Scientist: The target is bacterial 6-carboxy-5,6,7,8-tetrahydropterin synthase: MPKTTLICSFDICAAHQLYNKNWDAQKNIKIFGKCANIHGHQYKLEAFLSGSIDQDTGMLINGYEVERIIGTFLKEKFDHKFLNEDVEFFKTHQPTAEWIAAWVYNQIKDMFPENINLDKVRLYETPELAVEYVD

The starting nanobody, numbered sequentially along its chain, is: QVQLQESGGGLVQAGGSLRLSCAASGSTRSIFAMGWYRQAPGKEREFVAAILGETLTNYADSVKGRFTISRDNAKNTVYLQMNSLKPEDTAVYYCAVERLRPDYEIYWGQGTQVTVSS

Computed backbone of the complex, before any changes:
């Protein structure tokens, strides 16, 4: 039987720094390169949703509801943030794309109706470089 | 609501090994990360290691290569294998569970003493 997956995309602007405060500046630059400086990315987040199609509407979920659920979280917690200082988890953990994707997934996974599953998130750090998190 | 039960601390000679364990029970479905922190006398509590699921790990640089964190998801139990112990590793080790929702919270165990003699 065919499977239908709804994919929703969101643009986010955020800053981060990959820096070990126990190292001097030279070691940080050697290990992290330019990422040792505070810098920003235009992230793209894709959320992959599946589940049962509503017999009355013919939809997995209303697209406006998905935008509200995910968009509200992103606006409040991710967009226009300096992750290292504005997100408690990232005050002690490096905000790499891998950990950011895991963080986003785990923040939103339980926000959907019970018939809808968040299969994975994909986070583009640049248009050419992305990570996927699957629980 | 999350209960943490720690074990495995003790006294060991420098160069030796210990394995800490911490079992989480109660409301465990919303756990994001499990890990270990430590606090030496007169110092602030510092991060040691954390794990998400079975594969995504993060270590403090002072323990990288010597300590290994692992997790048995079926038992909600996290382990810290501590090898090549140094007197500087002497501290109370706290199991930590990090929850993201509804607000970010860290739940702490009671702590277990690790003492490394020279």
């Amino acid at each position: 039987m065919p499977k239908t997956t709804l994919i929703c995309s969101f643009d986010i602007c955020a800053a981060h720094q990959l820096y070990n405060k126990n190292w001097d500046a030279q070691k940080n630059i050697k290990i992290f390169g330019k990422c040792a400086n505070i810098h920003g990315h235009q992230y793209k987040l894709e959320a992959f949703l599946s589940g049962s199609i509503d017999q009355d509407t013919g939809m997995l979920i209303n697209g406006y509801e998905v935008e509200r659920i995910i968009g509200t979280f992103l606006k409040e917690k991710f967009d226009h943030k300096f992750l290292n200082e504005d997100v408690e988890f990232f005050k002690t953990h490096q905000p790499t794309a891998e950990w950011i994707a895991a963080w986003v997934y785990n923040q939103i996974k339980d926000m959907f109706p019970e018939n809808i599953n968040l299969d994975k998130v994909r986070l583009y750090e640049t248009p050419e470089l992305a990570v996927e998190y699957v629980d | 609501q999350v209960q943490l039960q720690e074990s495995g601390g003790g006294l060991v000679q420098a160069g030796g090994s210990l394995r800490l364990s911490c079992a989480a029970s109660g409301s465990t479905r919303s756990i994001f990360a499990m890990g270990w922190y430590r606090q030496a006398p007169g110092k602030e509590r510092e991060f040691v290691a954390a794990i998400l699921g079975e594969t995504l790990t993060n270590y403090a640089d002072s323990v990288k290569g010597r300590f290994t964190i692992s997790r048995d998801n079926a038992k909600n139990t996290v382990y810290l294998q501590m090898n090549s112990l140094k007197p500087e590793d002497t501290a109370v080790y706290y199991c930590a569970v990090e929850r993201l929702r509804p607000d970010y919270e860290i739940y702490w165990g009671q702590g277990t003493q690790v003492t490394v003699s020279s």

What does the site look like?

Colleague: It is a largely helical surface that includes the target's Phe89, Trp99, Trp103 and Gln107, with Tyr133 on a strand and His93 in a loop. Every structure and binding effect here is computed, not measured. Each trial is compared with the baseline, the best design so far.

Scientist: What does the binder's glutamate 98 to leucine do, in CDR3?

Colleague: The starting design has no reliable placement, so its residues have no known partners. This edit is disfavored by the calculation, and the placement stays uncertain.

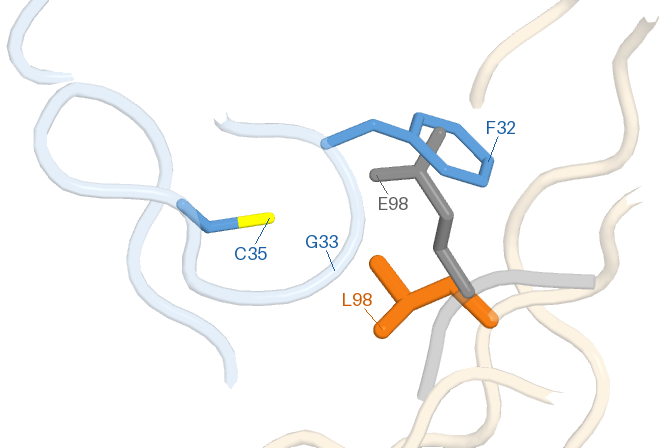
Glutamate 98 to leucine, overlaid near target Phe32, Gly33 and Cys35, with the old side chain gray, the new orange and the target blue. These views use one predicted model apiece and draw its polar contacts as dashes; the text goes by what most predictions agree on, which may be fewer bonds.

Scientist: And proline 102 to glycine, in the same loop?

Colleague: By the model, that is less likely to bind. Glycine may loosen the loop, but there is no dependable structure to check.

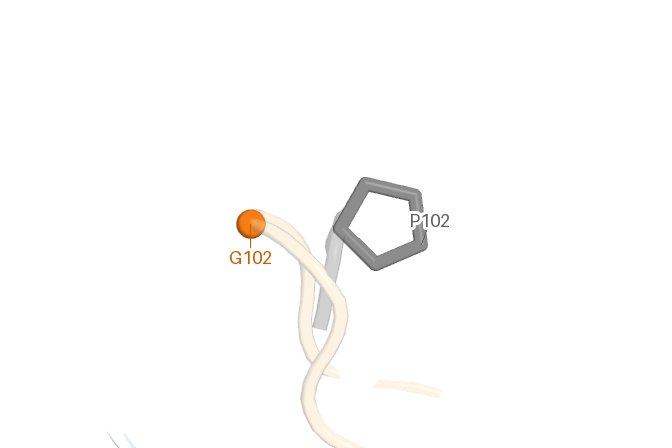
Proline 102 to glycine, with no target residue close enough to draw.

Scientist: What about threonine 57 to phenylalanine in CDR2, with leucine 100 to methionine in CDR3?

Colleague: The pair is disfavored by the calculation. The binder still doesn't settle, and neither edit can be singled out.

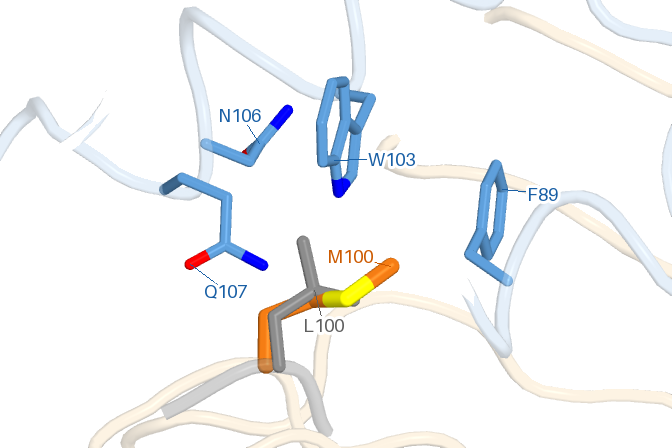
Leucine 100 to methionine, with target Phe89, Trp103, Asn106 and Gln107.

Scientist: Suppose CDR3 takes arginine 101 to glutamate and tyrosine 104 to arginine.

Colleague: Binding becomes less likely, by the model. The loop's charges change, but no trustworthy contacts show whether that matters.

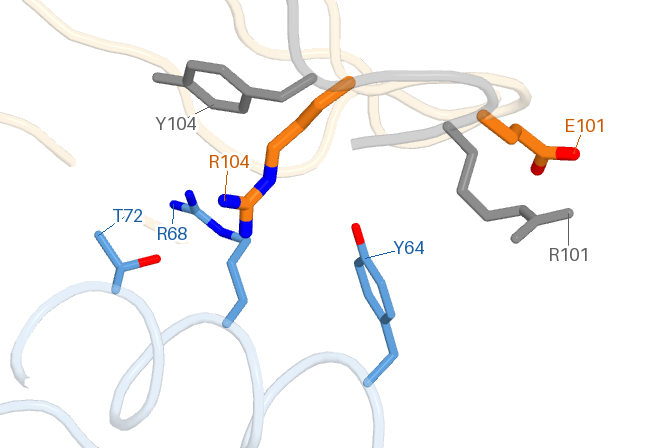
Arginine 101 to glutamate and tyrosine 104 to arginine, overlaid near target Tyr64, Arg68 and Thr72.

Scientist: And glutamate 98 to proline, with leucine 100 to phenylalanine?

Colleague: The calculation disfavors them, again without a clear pose to explain it. The starting design remains the baseline.

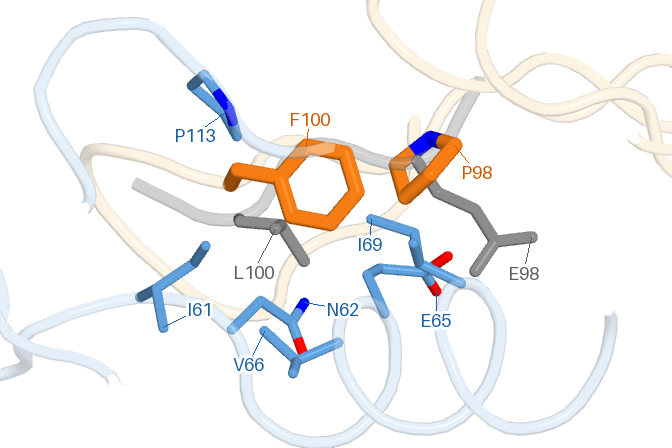
Glutamate 98 to proline and leucine 100 to phenylalanine, overlaid near target Ile61, Glu65 and Val66.

Scientist: How about asparagine 58 to aspartate in CDR2, with arginine 101 to lysine?

Colleague: These are strongly favored by the calculation and become the baseline. A credible pose appears. The binder's Asp58 hydrogen-bonds to the target's His93 and Gln94 backbone and rests against its Trp99. The binder's Lys101 lies along the target's Gln107 and hydrogen-bonds to its backbone. These polar links may anchor both loops, though the credit can't be divided.

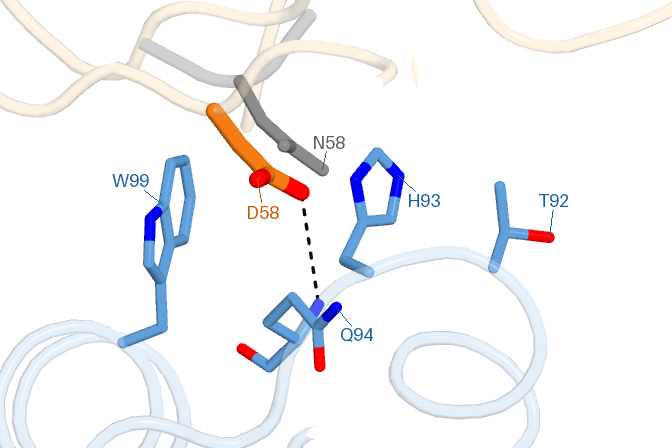
Asparagine 58 to aspartate, with target Thr92, His93, Gln94 and Trp99.

Scientist: The binder's Tyr104 now lies against the target's Glu88 and Phe89. What about tyrosine 104 to glycine?

Colleague: That is far less likely to bind, by the model. The pose becomes unreliable, suggesting that the ring helps hold CDR3 in place.

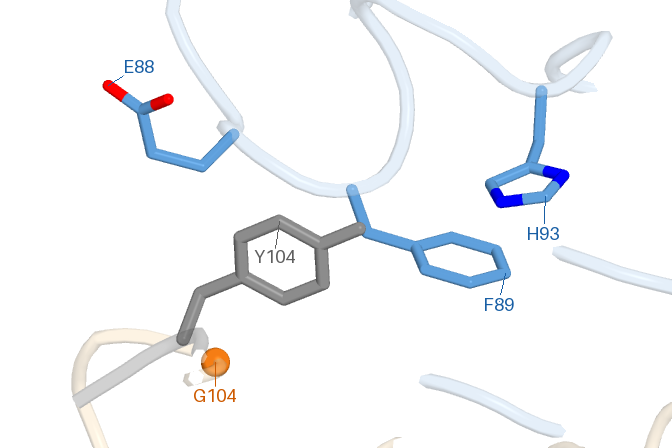
Tyrosine 104 to glycine, overlaid on the earlier pose by target Glu88, Phe89 and His93.

Scientist: In CDR2, Leu52 touches the target's Trp99 and Tyr133. What happens with leucine 52 to alanine?

Colleague: The calculation favors it, so it joins the baseline. Alanine touches only Trp99. The binder's Ala33 and Glu98 reach the target's Phe89, and its Asp61 forms a salt bridge with the target's Lys27, while contacts with the target's Thr92 and a backbone hydrogen bond to Trp99 go. The smaller side chain may let the binder seat more comfortably.

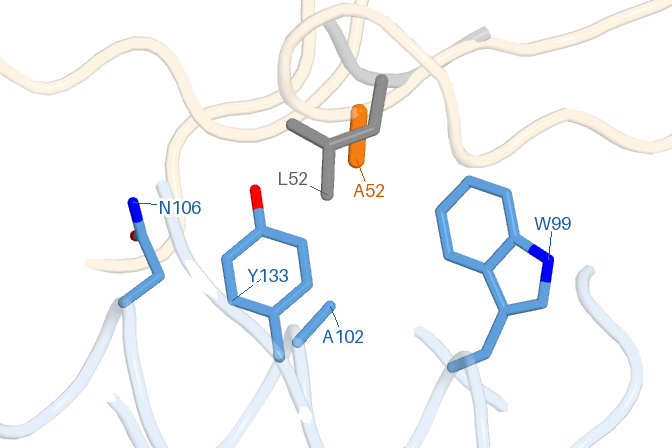
Leucine 52 to alanine, with target Trp99, Ala102, Asn106 and Tyr133.

Scientist: Nearby, the binder's Ala50 just grazes the target's His93 and Trp99. And alanine 50 to leucine?

Colleague: By the model, binding is more likely, and this edit is kept too. Leucine nestles against the target's Phe89 and Trp99, probably filling a hydrophobic gap. The binder's Leu56 also reaches the target's Tyr133, although the contacts just gained by Ala33, Glu98 and Asp61 disappear.

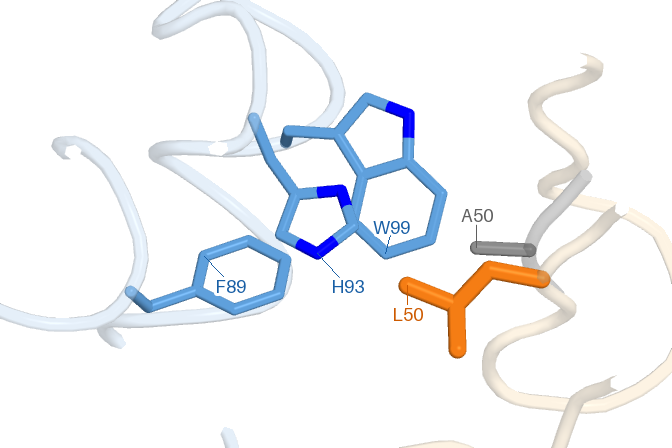
Alanine 50 to leucine, with target Phe89, His93 and Trp99.

Scientist: The binder's Leu100 meets the target's Trp103, Asn106 and Gln107, and Tyr104 still meets Glu88 and Phe89. What about leucine 100 to phenylalanine with tyrosine 104 to tryptophan?

Colleague: The pair is heavily disfavored by the calculation. Both positions keep their partners, but the binder's Lys101 loses its hold on Gln107. The added bulk may displace the loop, and either edit could be responsible.

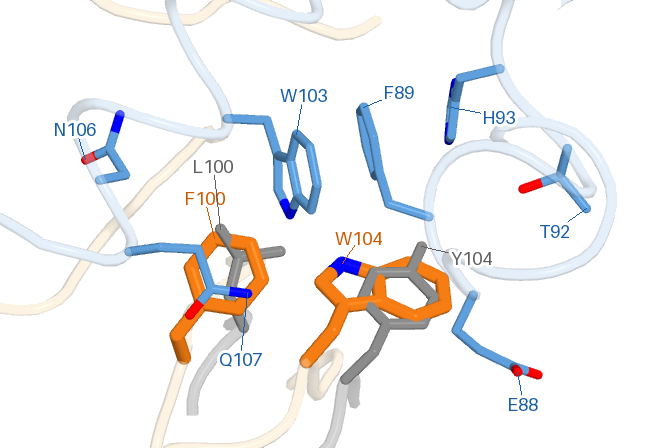
Leucine 100 to phenylalanine and tyrosine 104 to tryptophan, with target Glu88, Phe89, Trp103 and Gln107.

Scientist: The binder's Ala52 sits against the target's Trp99. How does alanine 52 to aspartate fare?

Colleague: It is much less likely to bind, by the model, and has no dependable pose. Burying a charge against that ring is probably costly.

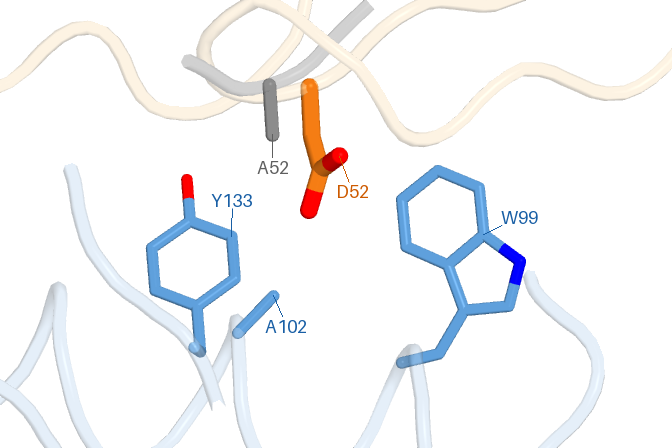
Alanine 52 to aspartate, with target Trp99, Ala102 and Tyr133.

Scientist: The binder's Lys101 has its packing and hydrogen bond with the target's Gln107. What about lysine 101 to tyrosine?

Colleague: The calculation disfavors it. Tyrosine finds no lasting partner, perhaps because a rigid ring can't reach the backbone as flexible lysine does.

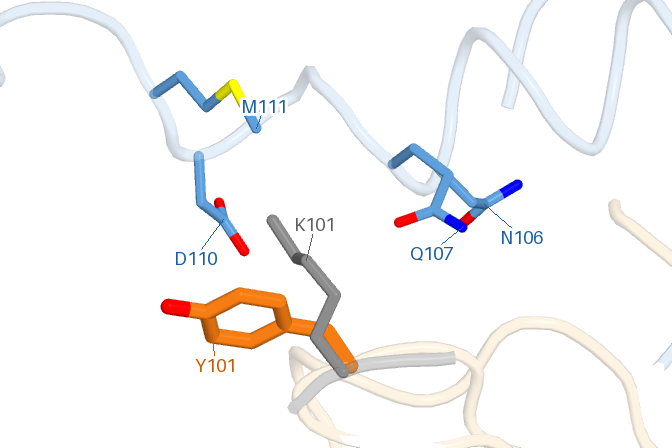
Lysine 101 to tyrosine, with target Asn106, Gln107, Asp110 and Met111.

Scientist: And lysine 101 to glycine, from that same position?

Colleague: Binding is far less likely, by the model. Glycine makes no stable contact, and the binder's Asp61 loses a hydrogen bond to the target's Trp23. New links to the target's His93, Lys27 and Phe89 apparently don't compensate. The contacts don't clearly explain why glycine costs more than tyrosine.

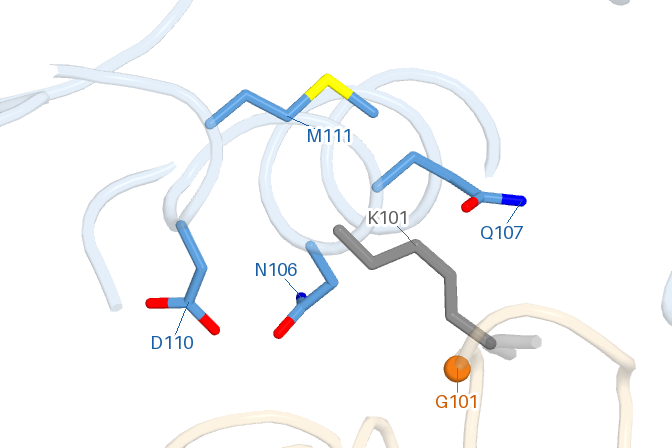
Lysine 101 to glycine, with target Asn106, Gln107, Asp110 and Met111.

Scientist: Back at the binder's ring beside the target's Glu88 and Phe89, what does tyrosine 104 to histidine do?

Colleague: It is strongly disfavored by the calculation. The binder shifts, histidine lands on the target's His39, and the bond to Trp23 breaks. A smaller, more polar ring seems unable to hold tyrosine's place.

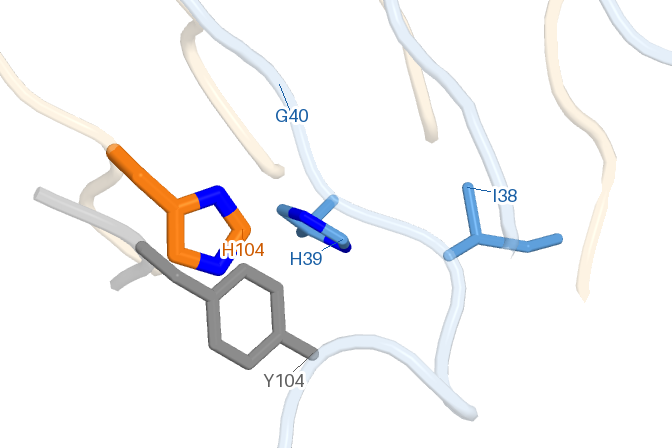
Tyrosine 104 to histidine, overlaid near target Ile38, His39 and Gly40.

Scientist: What about alanine 52 to valine, where the binder meets the target's Trp99?

Colleague: The model makes it much less likely to bind. Valine touches Trp99 and Tyr133, and contacts with the target's His93 and Phe89 appear. But the binder's Phe32 leaves Trp99, and its Gly53 and Leu56 leave Tyr133. Like leucine, valine seems too bulky here.

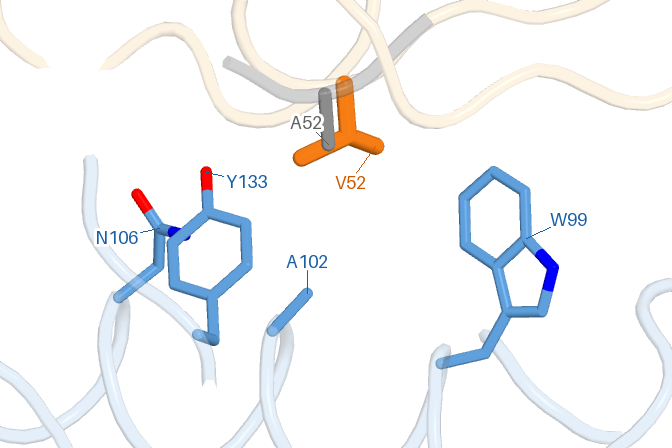
Alanine 52 to valine, with target Trp99, Ala102, Asn106 and Tyr133.

Scientist: The binder's Leu50 lies against the target's Phe89 and Trp99. And leucine 50 to glycine?

Colleague: The calculation disfavors that by a wide margin. Glycine has no steady partner, and the binder's Gly53 loses its bond to Tyr133, though its Glu98 gains contacts with Phe89 and His93. As with alanine, the space probably goes underfilled.

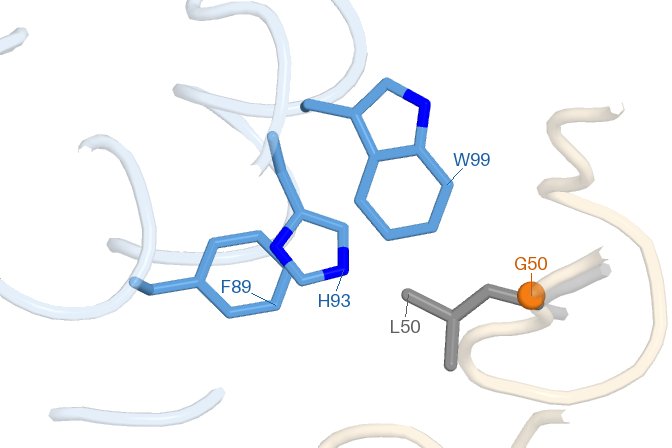
Leucine 50 to glycine, with target Phe89, His93 and Trp99.

Scientist: In CDR1, Phe32 touches the target's Phe89, Trp99, Ala102, Trp103 and Asn106. In CDR2, Leu56 touches the target's Glu98, Trp99 and Tyr133. What about phenylalanine 32 to tryptophan with leucine 56 to tyrosine?

Colleague: Together they are far less likely to bind, by the model. No reliable pose survives. Larger rings may overcrowd the interface, but the two effects can't be separated.

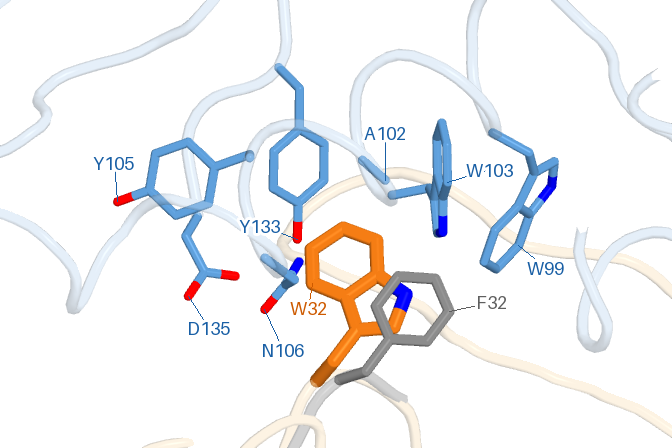
Phenylalanine 32 to tryptophan, overlaid on the earlier pose by target Trp99, Ala102, Trp103 and Asn106.

Scientist: In CDR2, the backbone of Gly53 hydrogen-bonds to the target's Tyr133. What about glycine 53 to histidine?

Colleague: It is sharply disfavored by the calculation. Histidine leans on the target's Tyr133 and Asp135, but the backbone bond goes, as does the bond to Trp23, while contacts with His93 appear. Glycine probably permits a closer backbone approach.

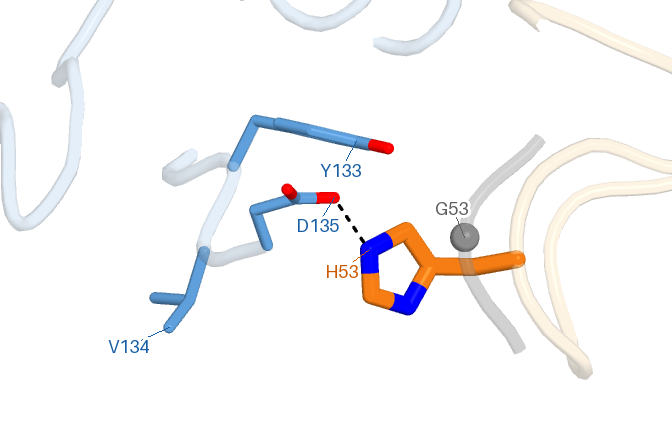
Glycine 53 to histidine, with target Tyr133, Val134 and Asp135.

Scientist: Which design comes out best?

Colleague: The one combining alanine 50 to leucine, leucine 52 to alanine, asparagine 58 to aspartate and arginine 101 to lysine. By the model, it is far more likely to bind than the start, with a confidently predicted interface: QVQLQESGGGLVQAGGSLRLSCAASGSTRSIFAMGWYRQAPGKEREFVALIAGETLTDYADSVKGRFTISRDNAKNTVYLQMNSLKPEDTAVYYCAVERLKPDYEIYWGQGTQVTVSS

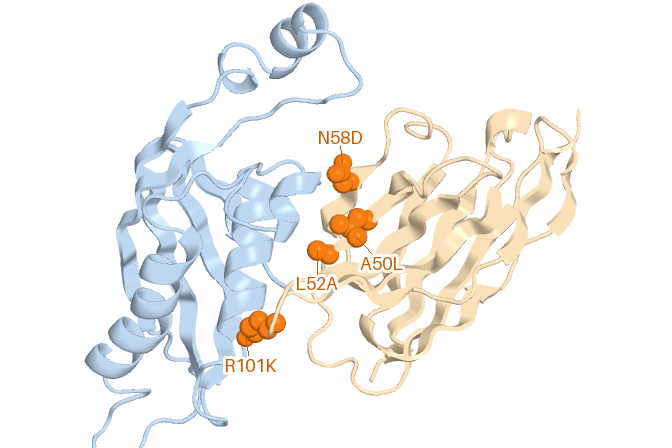
The whole final complex, with the target pale blue, the binder pale orange and the changed side chains as orange spheres.

Scientist: So what does this target want from a binder?

Colleague: The predictions favor closely fitted hydrophobic side chains on its aromatic patch. The binder's Phe32 and Leu50 cover the target's Phe89 and Trp99, Leu56 spans Trp99 and Tyr133, and Leu100 meets Trp103. Position 52 does best with small, uncharged alanine, 53 with glycine, and 104 with tyrosine against the target's Glu88 and Phe89.

Around that core, they favor the binder's Lys101 reaching the target's Gln107 backbone. Its partner edit, Asp58, ends up against Trp99 without its earlier hydrogen bonds. From the framework, Phe47 touches the target's His93, and Asp61 hydrogen-bonds to the target's Asn20 and Trp23.

The predictions argue against bulk or negative charge at 52, histidine at 53 or 104, glycine at 50, 101 or 104, tyrosine at 101, and enlarging 32 with 56 or 100 with 104.